The target was a bacterial RES domain-containing protein. Its binding site consisted largely of loops, which presented hydrophobic side chains, charged groups and exposed backbone to a 63-residue, three-helix minibinder.

Target sequence: MLVRVWRVVPAGHQAFDGEGTRPFGSRWVPKGLPAIYTSSTLSLAALEFFVHTDPDLLPAHLVAISADVPDDSIVREIALSGLPRTWRKIPAPAELQALGRSWIVAGKTMVLSVPSVVVPVERNYVLNPAHPEFHRIHTGEAQDFSFDPRMWKGKAGGANR

Starting binder: MKDYSEKQIEKLFEYIKAYAEELGYEMTDDEADELVELYVNSGYFSAGMDLKDIVLEFIKAKR

The two are predicted to dock like this:
């Protein structure tokens, strides 16, 4: 059985290799390790992109990439009840990266299911591209994606544009 | 194909220096250019960190 996950990226960064997080780290994975962040739905992936992007720095051409993940690889799930109450802070508490590091070191699964900071009842899926079974994940063709300009309360479209 | 326009690159440089100042770090133009290049080329998106967080991580690596 396959679970479809989604990622929104600039058209110039479609590699699906997790190298973008290696220099700086990410919420759940320490720097120096590759990690691919995906969401359970395209709408959640779009929200995740939106909340971390300054409107002035929105890349000109975005794409949506789907990936089909074997459901038997989605074993490691982090429950809300197991997180510190500060888990949604920015910057994130160090405990989140410790959980991600533990998942990578254990190496049992290529997928970590985490709650979304943006919509906590929904899931994001962190993928480990260095996992031996990563070849079992297959991406679809990238699809053009754009935000509705009204999402910036008229900032992108200005008054009467 | 570039993901960012020249105006956006200038904005990114400005935001990076402003965030460094907020964090108490006097970032040189060369350091800011380095981080602009790393950010633009890394493909870092939707991984739970804002630009200010990325500036902080860069500064920490300089100490």
């Amino acid at each position: 059985m396959l679970v479809r996950v989604w990622r929104v990226v600039p058209a110039g960064h479609q590699a699906f290799d997790g190298e973008g997080t290696r220099p700086f780290g990410s919420r759940w994975v320490p720097k120096g390790l590759p990690a691919i962040y995906t969401s359970s739905t395209l709408s959640l992936a779009a929200l995740e992109f939106f909340v971390h992007t300054d409107p002035d720095l929105l890349p000109a051409h975005l794409v949506a990439i789907s990936a089909d993940v074997p459901d038997d690889s989605i074993v490691r799930e982090i429950a809300l009840s197991g997180l510190p109450r500060t888990w949604r802070k920015i910057p994130a508490p160090a405990e989140l990266q410790a959980l991600g590091r533990s998942w990578i070191v254990a190496g049992k699964t290529m997928v970590l299911s985490v709650p979304s900071v943006v919509v906590p009842v929904e899931r994001n899926y962190v993928l480990n591209p260095a996992h031996p079974e990563f070849h079992r994940i297959h991406t679809g063709e990238a699809q053009d994606f754009s935000f509705d300009p009204r999402m910036w309360k008229g900032k992108a479209g200005g008054a009467n544009r | 194909m570039k993901d960012y326009s020249e105006k956006q690159i200038e904005k990114l440089f400005e935001y990076i220096k402003a965030y460094a100042e907020e964090l108490g770090y006097e970032m040189t133009d060369d350091e800011a250019d380095e981080l602009v290049e790393l950010y633009v080329n890394s493909g870092y998106f939707s991984a739970g960190m804002d630009l200010k967080d990325i500036v902080l991580e860069f500064i920490k690596a300089k100490r």

All structures and outcomes were computed, and none was measured in a laboratory. Each step applied swaps to the best binder so far, called the baseline.

## Step 1: positions 3 and 41

Against the baseline, asparagine in place of Asp3 and threonine in place of Asn41 tied on predicted binding. Near the N-terminus, Asn3 kept a backbone hydrogen bond to target Ala60 but lost the bonds to target Gly12 and His13, which seemed dispensable. Position 41, in helix 2, still only grazed target His13.

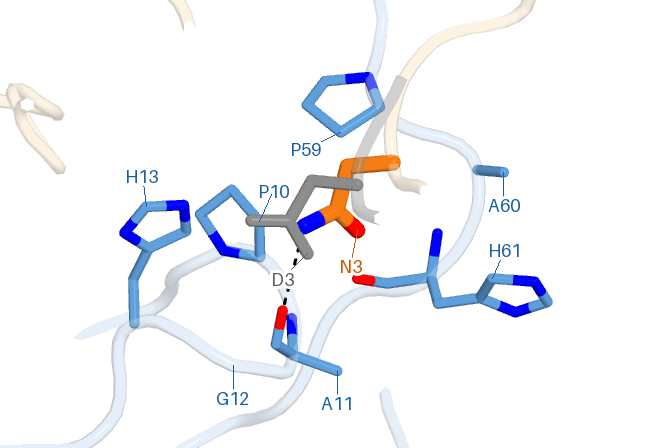
Asparagine (orange) in place of Asp3 (gray), with target residues in blue, including Gly12, His13 and Ala60. The close-ups each come from a single predicted structure, whose polar contacts are dashed; only those that persist from model to model count as bonds in the text.

## Step 2: positions 12 and 38

Histidine in place of Leu12 and methionine in place of Leu38 were together predicted to be neutral for binding. Like the leucines before them, His12 in helix 1 rested on target Leu57 and Met38 in helix 2 on target Phe24, suggesting some tolerance at both sites.

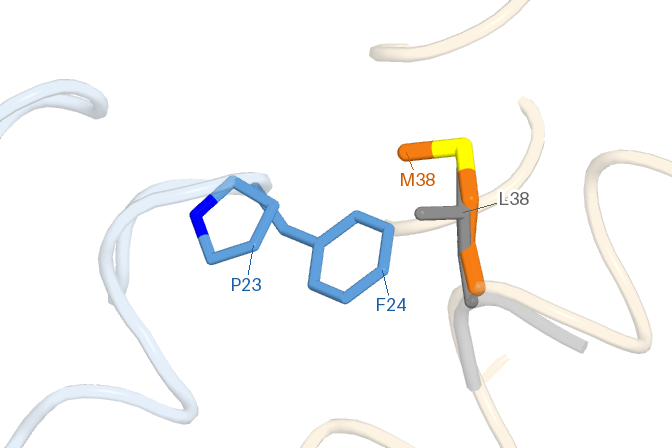
Methionine in place of Leu38, with target Pro23 and Phe24.

## Step 3: positions 4, 12, 45 and 49

The prediction for isoleucine in place of Tyr4, aspartate in place of Leu12, alanine in place of Phe45 and threonine in place of Met49 was strongly affinity-reducing. The original side chains had covered target Pro59, Leu57, Phe49 and Ser26, among others. No reliable bound arrangement emerged, so lost hydrophobic packing was only a plausible explanation.

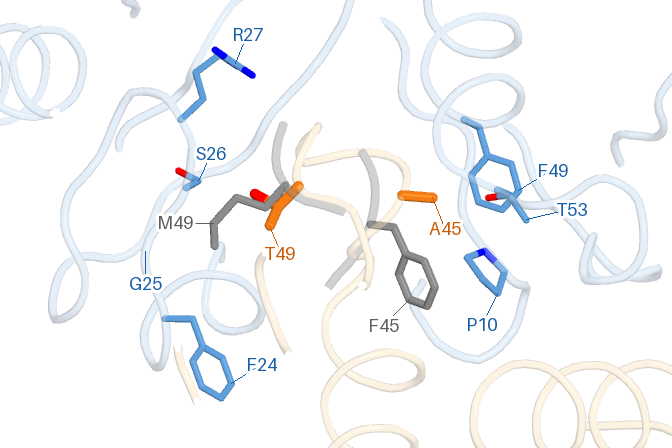
Alanine in place of Phe45 and threonine in place of Met49, with target Pro10, Ser26 and Phe49.

## Step 4: position 61

With aspartate in place of Ala61, the binder ranked alongside the baseline in predicted binding. This helix 3 position went from brushing target Lys31 to forming a salt bridge with it. Charge pairs exposed to water often contribute little, which may explain the tie.

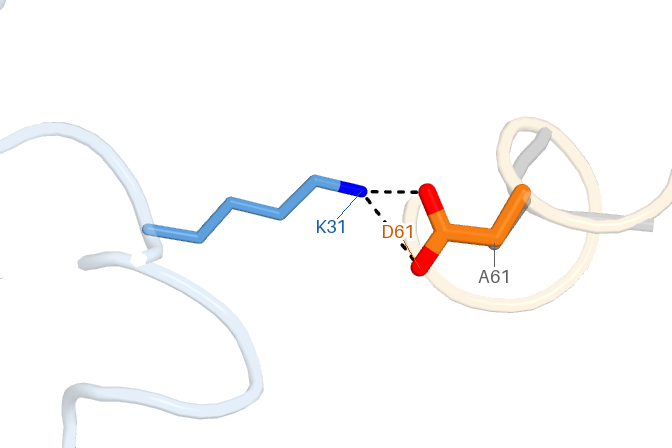
Aspartate in place of Ala61, with target Lys31.

## Step 5: positions 8, 42, 54 and 57

Methionine in place of Gln8, threonine in place of Ser42, valine in place of Ile54 and lysine in place of Glu57 lost to the baseline on predicted binding. In helix 1, Gln8 had hydrogen-bonded to the backbone of target Asp56 and Leu58, whereas methionine offered only packing. Position 42 also lost its backbone bond to target Gly20. Val54 and Lys57 lay against target Phe24, apparently without compensating.

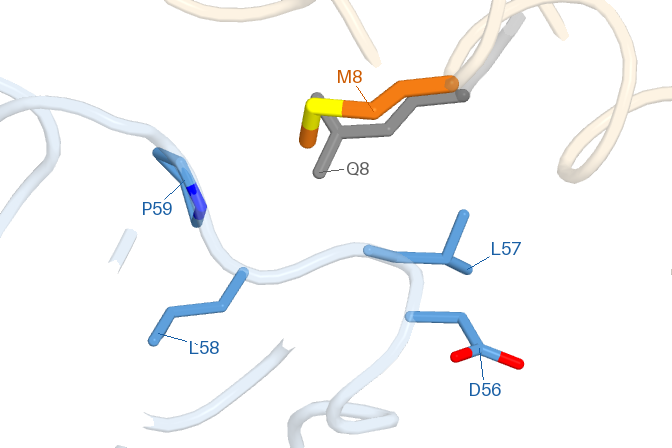
Methionine in place of Gln8, with target Asp56, Leu57 and Leu58.

## Step 6: positions 35 and 54

Phenylalanine in place of Leu35 and valine in place of Ile54 were predicted to benefit binding. Both positions still met target Phe24, now joined by binder Tyr39, while binder Ser42 reached target Pro23. An added ring on helix 2 and a smaller side chain on helix 3 may have enclosed Phe24 better, although neither was tested alone. Both swaps were carried forward.

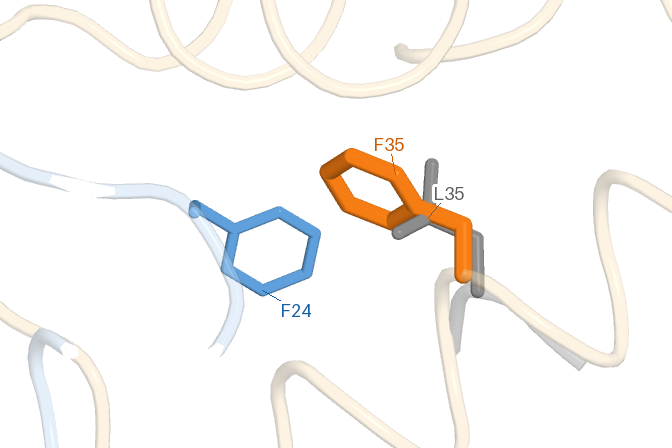
Phenylalanine in place of Leu35, with target Phe24.

## Step 7: position 53

Lysine in place of Asp53 was computed to be affinity-reducing. This helix 3 residue kept its contact with target Pro91 and added target Ile90, but binder Leu56 left Pro91 and binder Asp50 lost its hydrogen bond to target His52. A positive charge near target Arg27 was probably unfavorable.

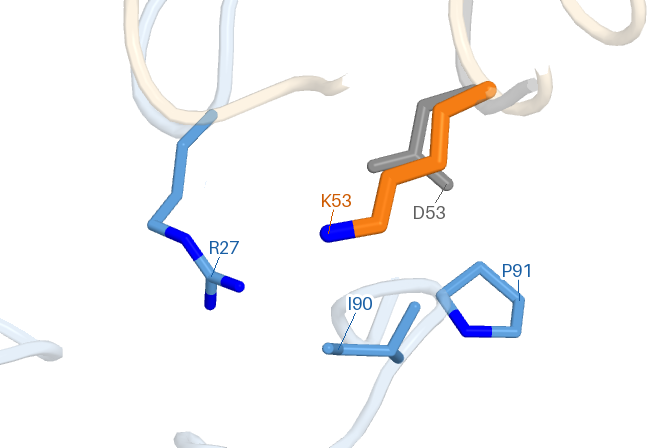
Lysine in place of Asp53, with target Arg27, Ile90 and Pro91.

## Step 8: positions 45 and 47

With glutamine in place of Phe45 and tryptophan in place of Ala47, predicted binding was level with the baseline. Both sat in the loop joining helices 2 and 3. Gln45 gave up packing against target Pro10 and Phe49, while Trp47 kept the backbone bond to target Arg27 and reached target Glu48 and Asn124. Loss and gain may have cancelled.

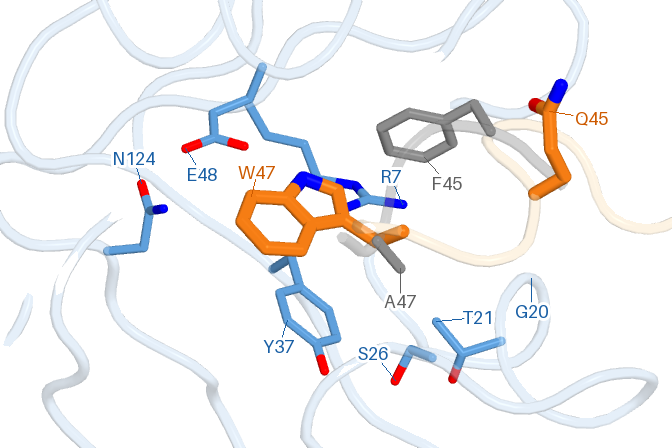
Tryptophan in place of Ala47 and glutamine in place of Phe45, with target Gly20, Tyr37, Glu48 and Asn124.

## Step 9: positions 2, 46, 47 and 49

Against the baseline, serine in place of Lys2, proline in place of Ser46, glutamate in place of Ala47 and leucine in place of Met49 lost on modelled binding. Glu47 gained a salt bridge to target Arg7 and Leu49 reached target Arg27, but Ser2 and Pro46 made no lasting contact. Binder Asp3 lost its bonds to target Gly12 and Ala60. Those losses, or a loop constrained by proline, may have outweighed the gains.

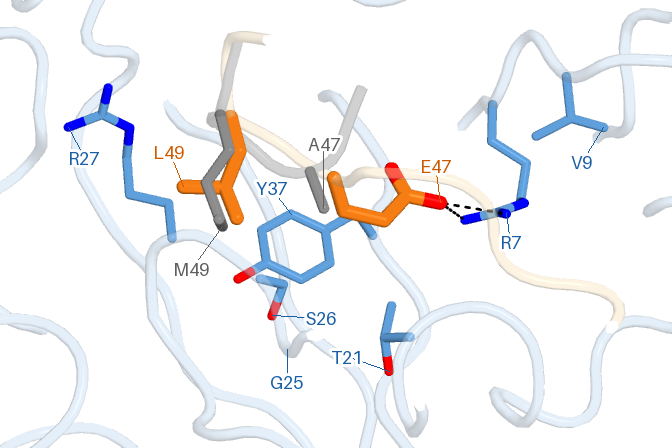
Glutamate in place of Ala47 and leucine in place of Met49, with target Arg7, Ser26, Arg27 and Tyr37.

## Step 10: positions 35, 39, 41 and 61

Leucine in place of Phe35, methionine in place of Tyr39, leucine in place of Asn41 and glutamine in place of Ala61 were predicted to be detrimental to binding. Leu35 still touched target Phe24, but Met39 did not, and binder Ala47 lost its backbone bond to target Arg27. A new bond from Gln61 to the backbone of target Pro23 apparently could not offset this and the missing aromatic rings.

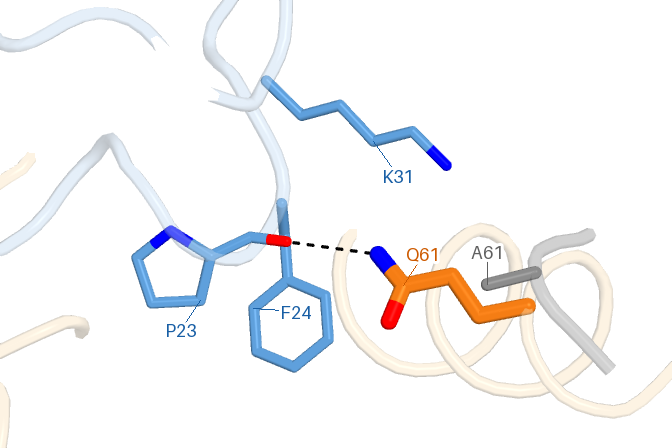
Glutamine in place of Ala61, with target Pro23, Phe24 and Lys31.

## Step 11: position 53

The prediction for glutamate in place of Asp53 was affinity-enhancing. Aspartate had rested on target Pro91, whereas glutamate also contacted target Ile90 and formed a salt bridge with target Arg27. Lysine had reached Ile90 too, so the benefit probably required negative charge as well as length. Glu53 entered the baseline.

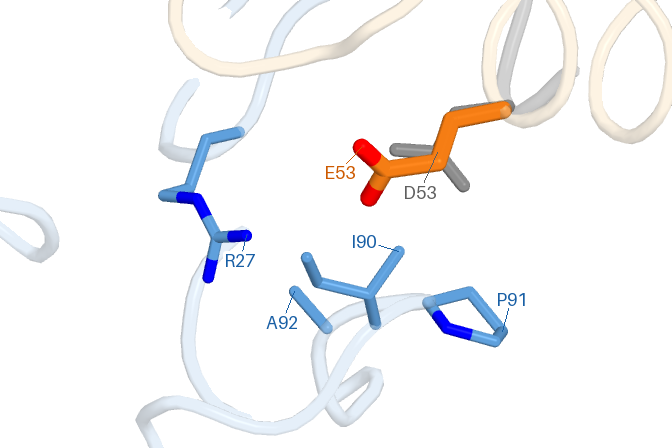
Glutamate in place of Asp53, with target Arg27, Ile90 and Pro91.

## Step 12: positions 12, 19, 45 and 53

With isoleucine in place of each of Leu12, Tyr19 and Glu53, and histidine in place of Phe45, predicted binding fell far below the baseline. Ile53 kept its packing but forfeited the salt bridge to target Arg27, a likely contributor. His45 stayed on target Phe49 but lost target Arg7, Pro10 and His13. Ile12 still met target Leu57, and position 19 lost only a marginal contact.

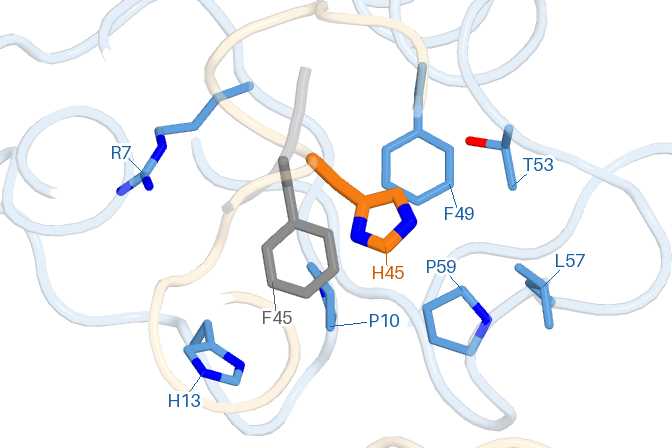
Histidine in place of Phe45, with target Arg7, Pro10, Phe49 and Pro59.

## Step 13: positions 38 and 39

Tryptophan in place of Leu38 and leucine in place of Tyr39 lost heavily to the baseline on predicted binding. Trp38 touched target Pro23 as well as Phe24, but Leu39 no longer reached Phe24. Binder Tyr4, Tyr15 and Ser42 also lost contacts, suggesting that the reshaped helix 2 seated the whole binder less well.

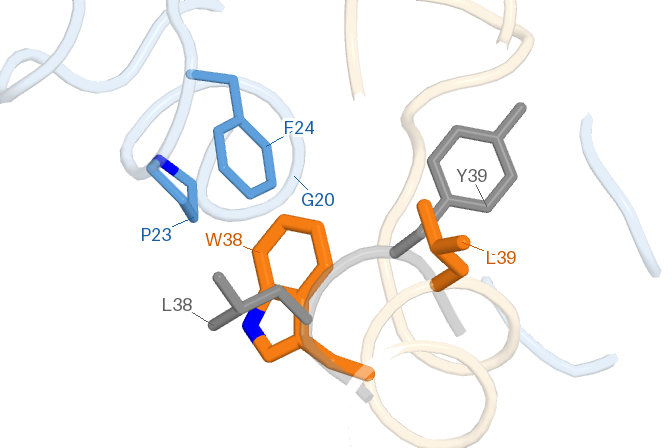
Tryptophan in place of Leu38 and leucine in place of Tyr39, with target Gly20, Pro23 and Phe24.

## Step 14: positions 45, 46, 49 and 53

Leucine in place of both Phe45 and Met49, with valine in place of both Ser46 and Glu53, was predicted to be severely detrimental to binding. All still touched the target, but position 45 lost its hydrogen bond to target Arg7, position 46 its bond to target Phe49, and position 53 its salt bridge. Hydrophobic contact seemed a poor substitute for these polar interactions.

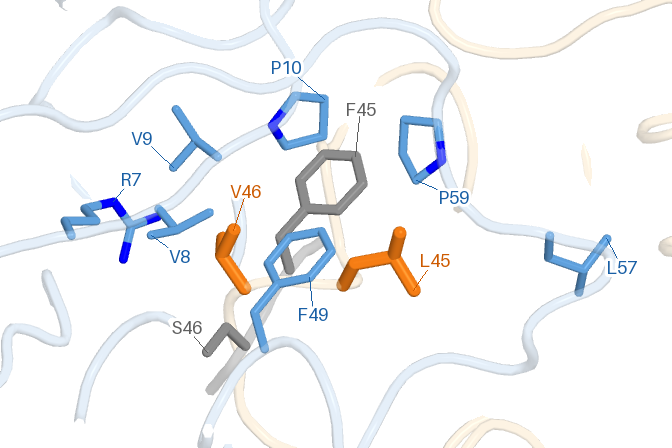
Leucine in place of Phe45 and valine in place of Ser46, with target Arg7, Val9 and Phe49.

## Step 15: positions 19, 38, 57 and 61

Glutamate in place of Tyr19, phenylalanine in place of Leu38, serine in place of Glu57 and glycine in place of Ala61 were computed to be affinity-reducing. Phe38 added contact with target Pro23, and Ser57 bonded to target Phe24 and Lys31, while Glu19 and Gly61 made little or no contact. These changes did not explain the decline, although serine and glycine may have destabilized helix 3.

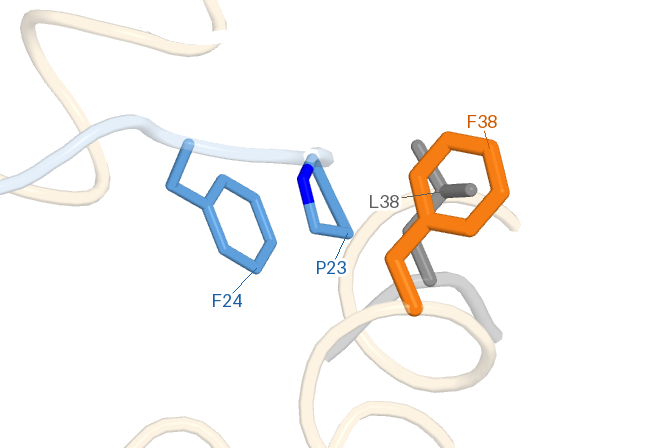
Phenylalanine in place of Leu38, with target Pro23 and Phe24.

## Step 16: positions 41, 45, 46 and 61

With threonine in place of Asn41, histidine in place of Phe45, glycine in place of Ser46 and aspartate in place of Ala61, the binder ranked above the baseline in predicted binding. Target Arg7, previously bonded to the Phe45 backbone, now engaged the His45 side chain and Gly46 backbone. His45 retained packing against target Pro10 and Phe49, the Thr41 backbone bonded to target His13, and Asp61 paired with target Lys31. Glycine may have let histidine settle differently than in step 12, but no single swap could be credited. All four were kept.

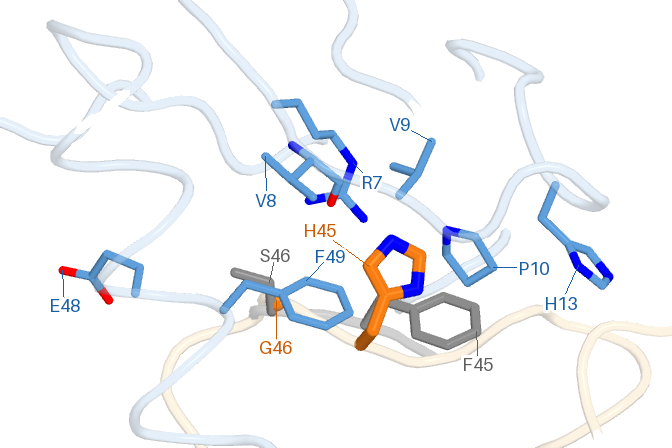
Histidine in place of Phe45 and glycine in place of Ser46, with target Arg7, Val9, Pro10 and Phe49.

## The final binder

Step 16 gave the best design, predicted to bind far better than the start. It carried Phe35, Thr41, His45, Gly46, Glu53, Val54 and Asp61.

Final binder: MKDYSEKQIEKLFEYIKAYAEELGYEMTDDEADEFVELYVTSGYHGAGMDLKEVVLEFIKDKR

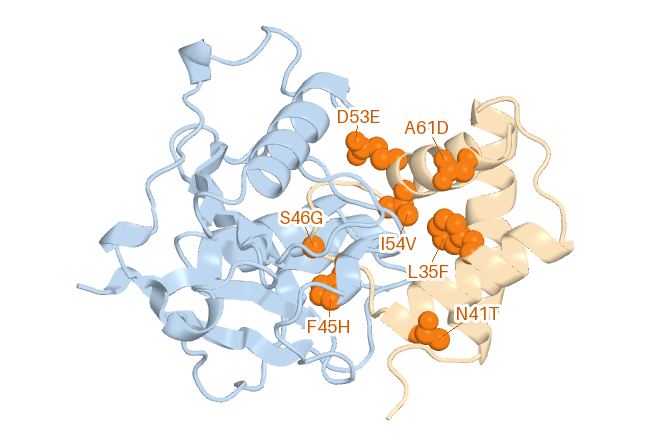
The final complex, with the target pale blue, the binder pale orange and side chains that differ from the start as orange spheres.

The predictions favored a hydrophobic enclosure for target Phe24, built from aromatic binder residues at 35, 39, 44 and 58 and moderately sized nonpolar ones at 38 and 54. The clearest single preference was for glutamate at binder position 53, long enough to pair with target Arg27. In the binder's loop, His45 with Gly46 suited the mixed surface of target Arg7, Pro10 and Phe49, while binder Gln8, Leu12 and Tyr15 held the target loop around Asp56 and Leu57.

The predictions disfavored lysine at binder position 53. Less certainly, because the swaps came in groups, they disfavored aliphatic residues at 8, 39, 45 and 53, bulky rings at 38, and proline or valine at 46.